# Mutating an antibody Fv against a DUF222 domain-containing protein

The target is a DUF222 domain-containing protein from Actinomycetes: MSRSEGRPTLVRATDAAAGLKSGTWESVHALAVLAMVSRDSSVLERAHTTAAGLKPGTWESVVALARLAEAEQDLGSIA

The starting Fv, with heavy chain (HC) and light chain (LC) each numbered sequentially: VH: QVQLQQSGAELVRPGTSVKVSCKASGYTFTVLNMEWIKQRPGQGLEWIGVISPRNGETNYNEKFRVKATLTADKSSSTAYMQLSSLTSDDSAVYFCARDSFDYWGQGTLVTVSA VL: DIVMTQAAPSVPVTPGESVSISCRSSKSLLTSNGYAELFWFLQRPGQSPQVLIYRTFLRASGVPDRFSGSGSGTAFTLRISRVEAEDVGVYYCMQSLESPRTFGSGTRLEIK

The predicted pose of the binder on its target:
Amino acid sequence: MSRSEGRPTLVRATDAAAGLKSGTWESVHALAVLAMVSRDSSVLERAHTTAAGLKPGTWESVVALARLAEAEQDLGSIA
Amino acid sequence: QVQLQQSGAELVRPGTSVKVSCKASGYTFTVLNMEWIKQRPGQGLEWIGVISPRNGETNYNEKFRVKATLTADKSSSTAYMQLSSLTSDDSAVYFCARDSFDYWGQGTLVTVSA
Amino acid sequence: DIVMTQAAPSVPVTPGESVSISCRSSKSLLTSNGYAELFWFLQRPGQSPQVLIYRTFLRASGVPDRFSGSGSGTAFTLRISRVEAEDVGVYYCMQSLESPRTFGSGTRLEIK
């Protein structure tokens, strides 16, 4: 059945994410959301690395980092 | 360049304990959970358990709950696995791997010999 | 525990041709989101395992597109097209739906 063969939309989202720029709050936000939707720890690590370039002290960076923190808690839960 | 560097091979006697280390570099240690896997020659792979370096929470394969104790030290970016009351069945290569299993340590051979 | 079965202990292949490696689980690996939590690894001689595929069909970073995964909730296939000498090793499936995570027994890929 096509449902049992996987989820092409998830593959498309992952492929689209390849073009995200390092160091932008938009990229951090998008990668954090993708990590949670996909349950993909490698996307989480990329989100964390991307966040290293964020400018401190902007409200956009605060929102992106909060989203990243949410993804870290969600994927890091061992329950 | 992500790296998980494990401690060296151990030759130990039955009834003793051993502690294997796994030092992480090239990423932020607390972001990803650390998994531990056992491989005996010709016996395939067995999952031992997982630890969150952020808060120290663990989940063990019930088969290893008494045998293995997982810990992590944030300050040194190092995860540890202690194996207690060693028997010949514990002779194996032990791997650490970070979540997503995209990077593995090089493995630590533990040989338990009378 | 979920039992993972790789019925073939080895499969032969001629370089340049394609091969499929099968894995079955004793229980559906689908999550409530409709994704099956299934990994494929390659372990080359003397090396640590290397992830190839996660979530049944997603290629890990750096893995060539000649590796592809497919499957249902309980039956899974790794396909390797245009097999190269460096593809020799043991292929393991692993489920990550439930604790404990469990591996198949491995399938050795052999060049004829």

All structures and outcomes here are a model's predictions, plausible but untested by experiment.

## Round 1: HC V50S

Is HC V50S predicted to give the better binder?

No, it is predicted worse. HC V50, in CDR-H2, rests against I78 in the target's C-terminal loop, and with serine the model cannot place the Fv reliably. A small polar side chain is probably a poor partner for isoleucine. Valine stays.

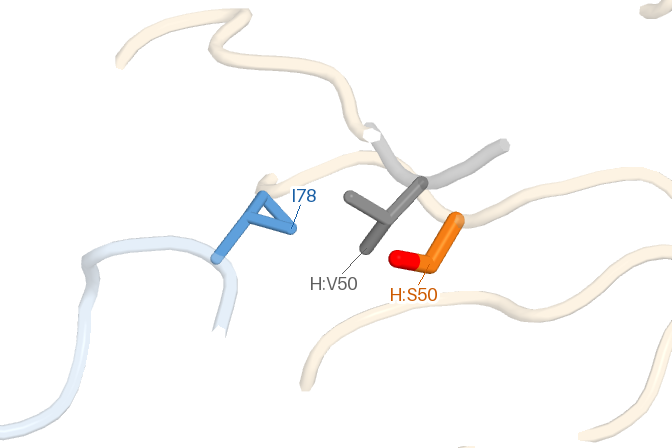
HC V50S beside target I78, with the old side chain gray, the new one orange and target residues blue. Dashes in these pictures mark polar contacts in a single prediction; the text follows the consensus of the predictions, so the two can differ.

## Round 2: HC T58S

How does the HC T58S variant bind compared with the baseline?

It is expected to bind about as well. Threonine and serine both only graze target I78, so the lost methyl group seems to matter little. The baseline is unchanged.

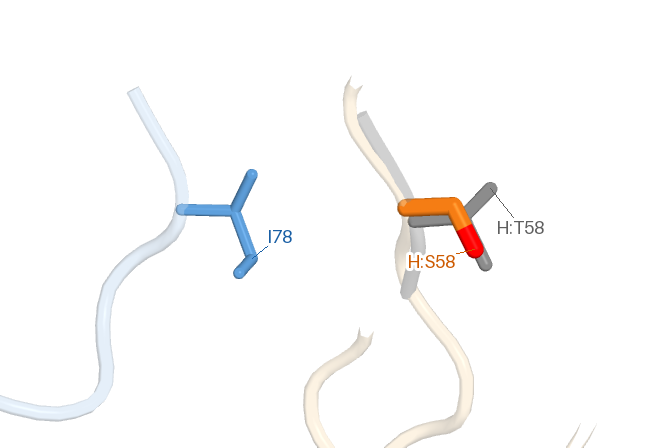
HC T58S with target I78.

## Round 3: HC E57W

What does HC E57W do to the strength of the complex?

It weakens it, the model predicts. HC E57 only brushes target I78, yet tryptophan leaves the pose uncertain. Its bulk may be hard to accommodate, but that faint contact does not explain the result. Glutamate stays.

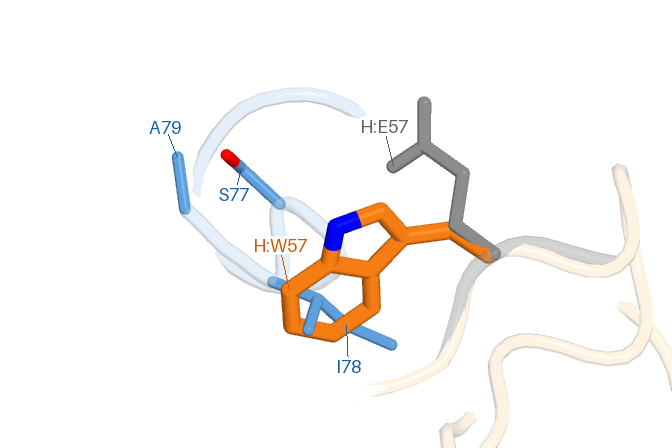
HC E57W laid onto the baseline pose, with target S77, I78 and A79.

## Round 4: HC V50Y

What is the binding outcome of HC V50Y?

A predicted reduction, so the mutation is dropped. Valine packs against target I78, whereas tyrosine yields no dependable pose. Since serine also fared worse, the position seems to suit a compact hydrophobic side chain.

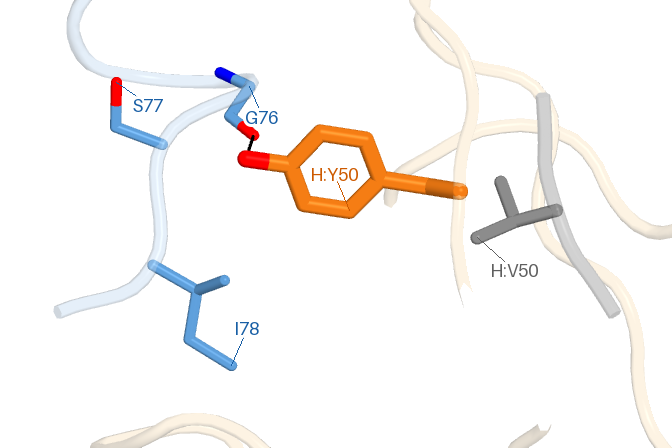
HC V50Y with target G76, S77 and I78.

## Round 5: LC E37D

Is the LC E37D variant going to bind worse?

No, it is predicted to bind better and becomes the baseline. Neither acid at this CDR-L1 position keeps steady contact with the target, so the effect looks indirect. Hydrogen bonds appear from HC N59 to the target I78 backbone, from the HC D99 backbone to target S41, and from HC S100 to the target R39 backbone. LC R55 loses its bond to the target S38 backbone.

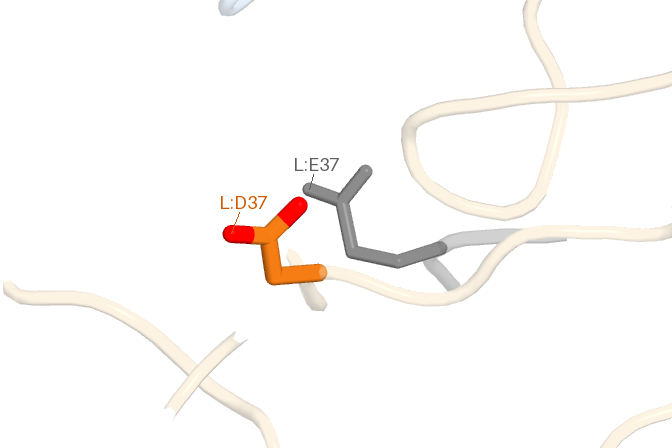
LC E37D, with no target residue close enough to draw.

## Round 6: HC R54L

Which way does affinity move with HC R54L?

Downward, in the prediction. HC R54, in CDR-H2, forms a salt bridge with target E72, while leucine makes no lasting contact. New packing of HC N33 against target I78 apparently cannot make up for the lost charge pair. Arginine stays.

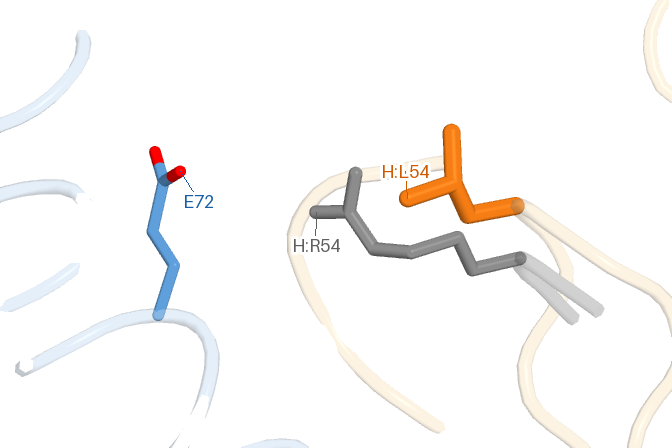
HC R54L with target E72.

## Round 7: LC F57Y and LC S96A

Are LC F57Y and LC S96A together predicted to give the better binder?

No, the pair is predicted worse and is dropped. LC F57, in CDR-L2, covers target P8, L10 and V11, a nonpolar patch that tyrosine no longer holds. LC position 96 has no steady contact either way.

HC N33 gains packing on target I78, but HC N59 loses its hydrogen bond there, and LC Y35 and LC L58 leave target V37 and S38, respectively. The added hydroxyl may suit the patch poorly, though neither mutation is tested alone.

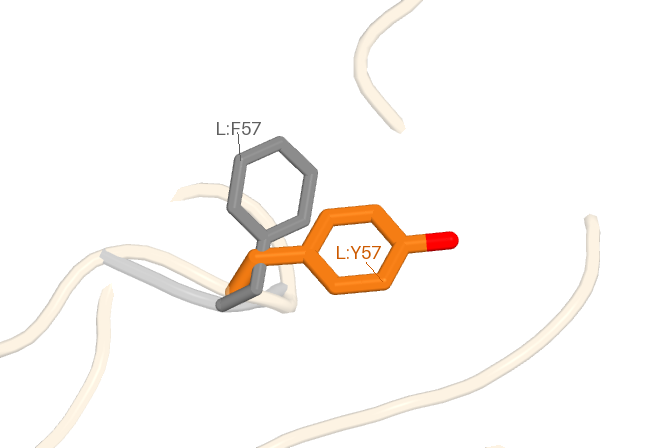
LC F57Y, with the old binder laid onto the new pose and no target residue close enough to draw.

## Round 8: HC Y27D

How does the HC Y27D variant bind compared with the baseline?

Far more weakly, by prediction. HC Y27, in CDR-H1, lies against target E45, and aspartate leaves no trustworthy pose. It removes a broad ring and brings negative charge near a glutamate, either of which could hurt. Tyrosine stays.

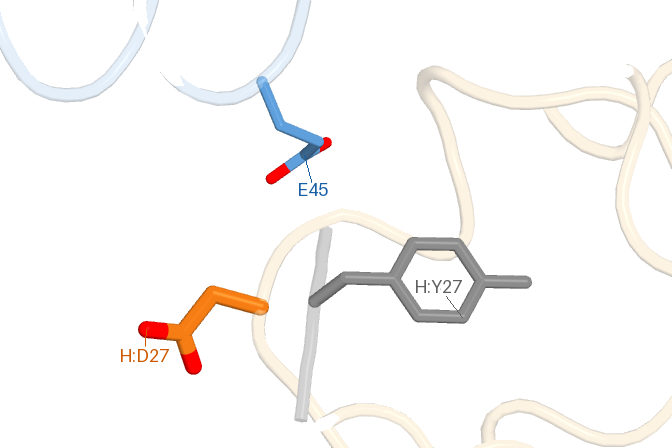
HC Y27D laid onto the baseline pose, with target E45.

## Round 9: HC V31L and HC D99L

What do HC V31L and HC D99L do to the strength of the complex?

They are predicted to strengthen it greatly, and both enter the baseline. In CDR-H1, HC L31 keeps valine's contacts with target L44 and H48 and also reaches E45 and E72. In CDR-H3, HC L99 retains the backbone hydrogen bond to target S41 and adds packing against L75.

HC D102 gains a hydrogen bond to target S42, while HC S100 loses its bond to the target R39 backbone. Fuller nonpolar coverage of the helices is a likely reason, but the credit cannot be divided between the leucines.

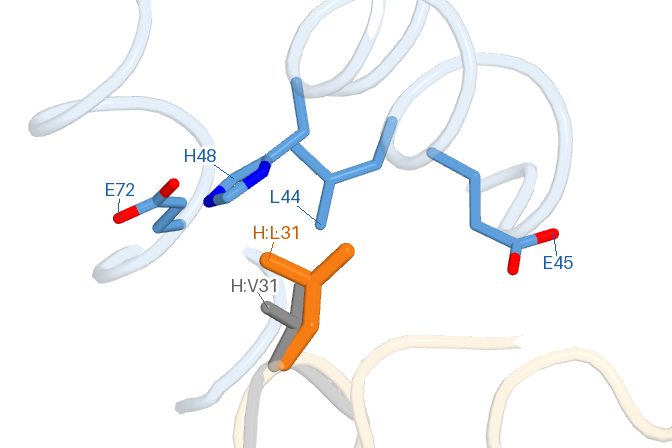
HC V31L with target L44, E45, H48 and E72.

## Round 10: HC Y27K and LC L58V

What is the binding outcome of HC Y27K with LC L58V?

A large predicted reduction, so neither is kept. HC Y27 packs against target E45, and LC L58 against target L10, V11 and S38; the variant has no reliable pose. Lysine could in principle pair with glutamate, but, like aspartate earlier, it lacks the ring. The shorter valine could equally be responsible.

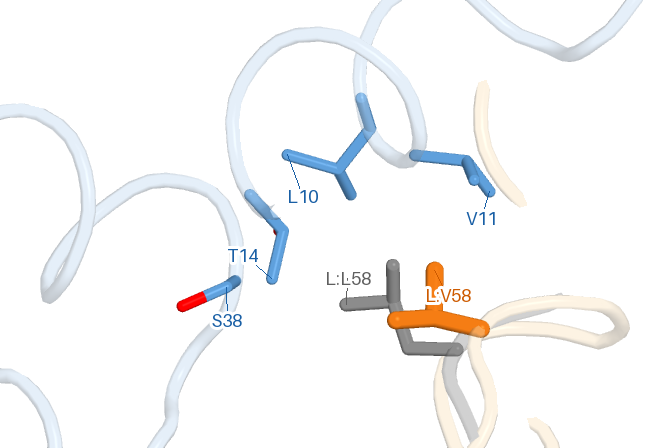
LC L58V laid onto the baseline pose, with target L10, V11, T14 and S38.

## Round 11: LC Y35V and LC F57P

Is the variant with LC Y35V and LC F57P going to bind worse?

Yes, the model expects so, and both are dropped. LC V35 keeps tyrosine's contact with target L10 but loses V37. LC P57 touches target V11, whereas phenylalanine touches P8 in this baseline.

LC N33 and LC R55 gain hydrogen bonds to the target backbone at V37 and S38, respectively, while those from HC N59 to target I78 and HC D102 to target S42 disappear. Two smaller side chains probably cover this nonpolar surface less well.

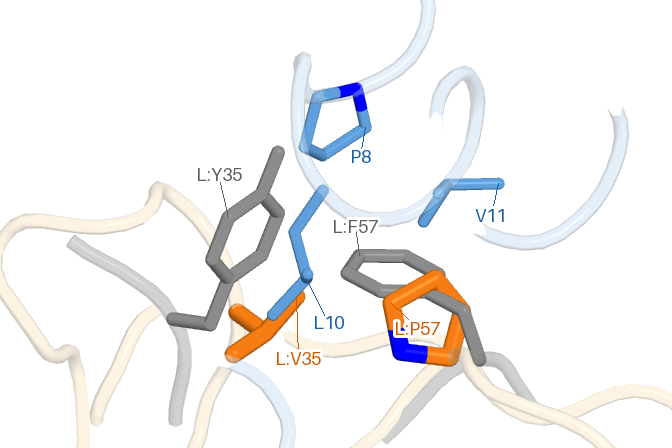
LC Y35V and LC F57P, with the old binder laid onto the new pose and target P8, L10 and V11.

## Round 12: HC S100V and LC F57Y

Which way does affinity move with HC S100V and LC F57Y?

Sharply downward, as computed, so the baseline stands. HC S100 hydrogen-bonds to both the backbone and side chain of target S41. Valine has no hydroxyl and lies against target R39 and D40 instead. HC D102 switches its hydrogen bond from target S42 to S41 and is no longer near the like-charged D40.

LC Y57 keeps phenylalanine's contact with target P8. The lost serine bonds are therefore a plausible cause, though an unisolated one.

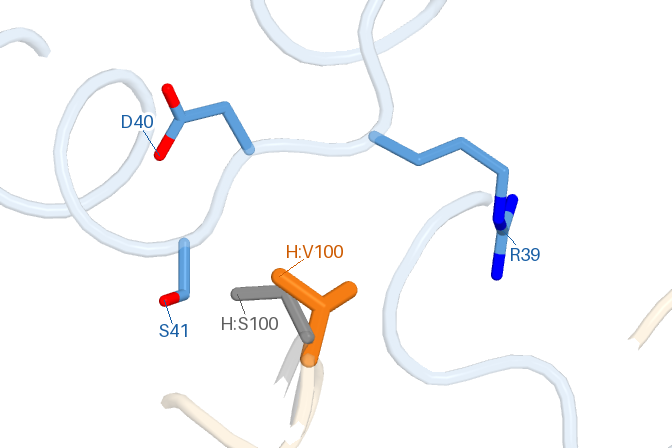
HC S100V with target R39, D40 and S41.

## Round 13: HC R98I

Is HC R98I predicted to give the better binder?

No, it is predicted worse. HC R98, in CDR-H3, forms a salt bridge with target E45. Isoleucine makes no stable contact and the Fv adopts a different pose, suggesting that the charge pair helps orient it. Arginine stays.

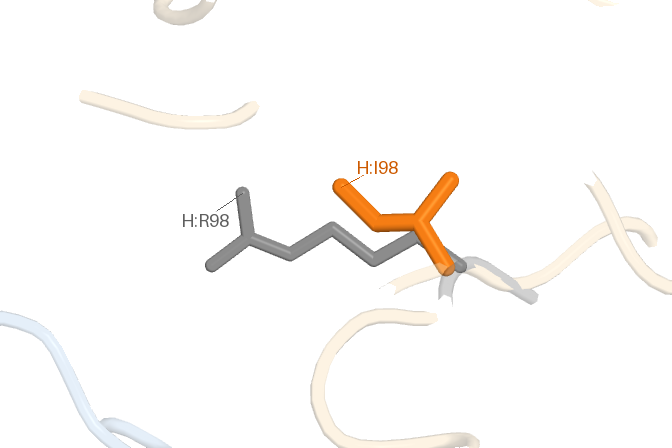
HC R98I, with the old binder laid onto the new pose and no target residue close enough to draw.

## Round 14: HC N33I and HC D102W

How does the variant with HC N33I and HC D102W bind compared with the baseline?

It is expected to bind far more weakly and is discarded. HC N33 packs against target G76 and hydrogen-bonds to its backbone. HC D102 bonds to target S42, despite sitting near the like-charged D40. The variant cannot be placed with confidence, perhaps because hydrophobic groups replace both polar partners.

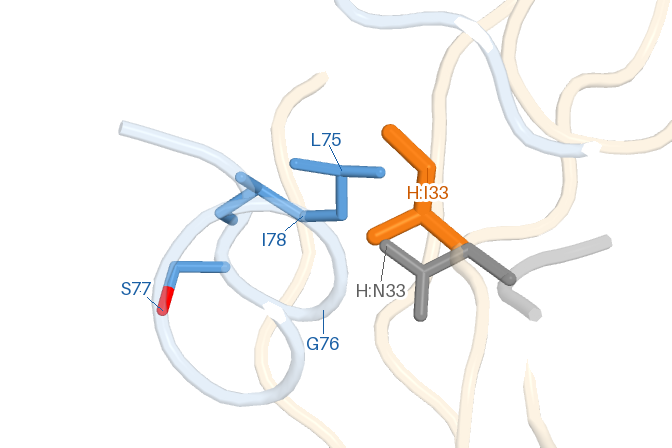
HC N33I with target L75, G76, S77 and I78.

## Round 15: LC T31D

What does LC T31D do to the strength of the complex?

It is predicted to strengthen it, and is kept. LC T31, in CDR-L1, has no steady target contact, and aspartate only skims target R39. However, LC D37 now forms a salt bridge with that arginine, so the extra negative charge may help draw it in.

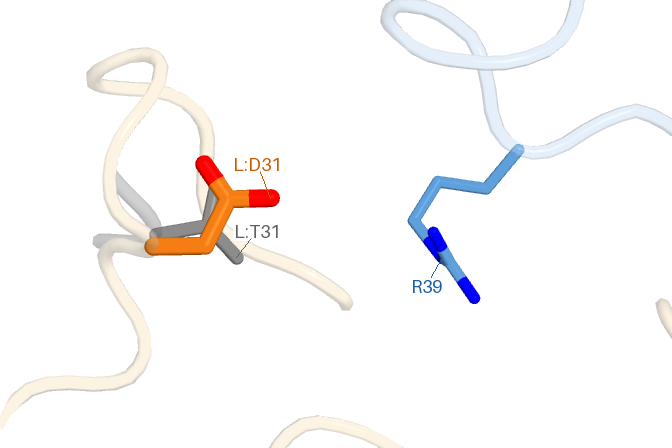
LC T31D with target R39.

## The resulting design

The best design overall carries HC V31L, HC D99L, LC T31D and LC E37D. It has a confidently modelled interface and is predicted to bind far better than the starting Fv.

Its sequence is: VH: QVQLQQSGAELVRPGTSVKVSCKASGYTFTLLNMEWIKQRPGQGLEWIGVISPRNGETNYNEKFRVKATLTADKSSSTAYMQLSSLTSDDSAVYFCARLSFDYWGQGTLVTVSA VL: DIVMTQAAPSVPVTPGESVSISCRSSKSLLDSNGYADLFWFLQRPGQSPQVLIYRTFLRASGVPDRFSGSGSGTAFTLRISRVEAEDVGVYYCMQSLESPRTFGSGTRLEIK

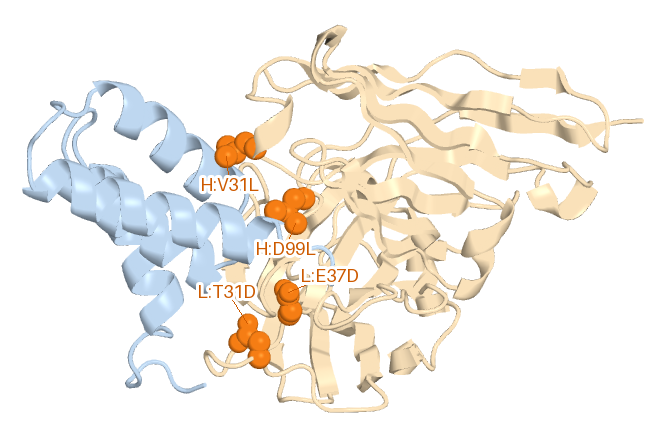
The whole final complex, with the target pale blue, the binder pale orange and side chains that differ from the start as orange spheres.

## What does this target want from a binder?

The predictions favor nonpolar coverage of the target's helices: HC L31 over L44, E45, H48 and E72, HC L99 against L75, and the HC Y27 ring against E45. Target I78 suits the compact HC V50. The target surface around P8, L10, V11 and V37 suits the large side chains of LC Y35, F57 and L58.

They also favor complementary charges, with HC R98 opposite target E45 and the acidic LC D31 and D37 near target R39. Arginine is preferred to leucine at HC 54, although its salt bridge to target E72 is not evident in the final model. Small polar side chains supply hydrogen bonds: HC S100 to target S41, HC D102 to target S42, and HC N33 and N59 to the target backbone at G76 and I78.

The predictions argue against serine or tyrosine at HC 50, tryptophan at HC 57, a charge at HC 27, smaller LC packing residues, and hydrophobic replacements for these polar partners. Several of those cautions rest on paired mutations, so they apply less certainly to any single position.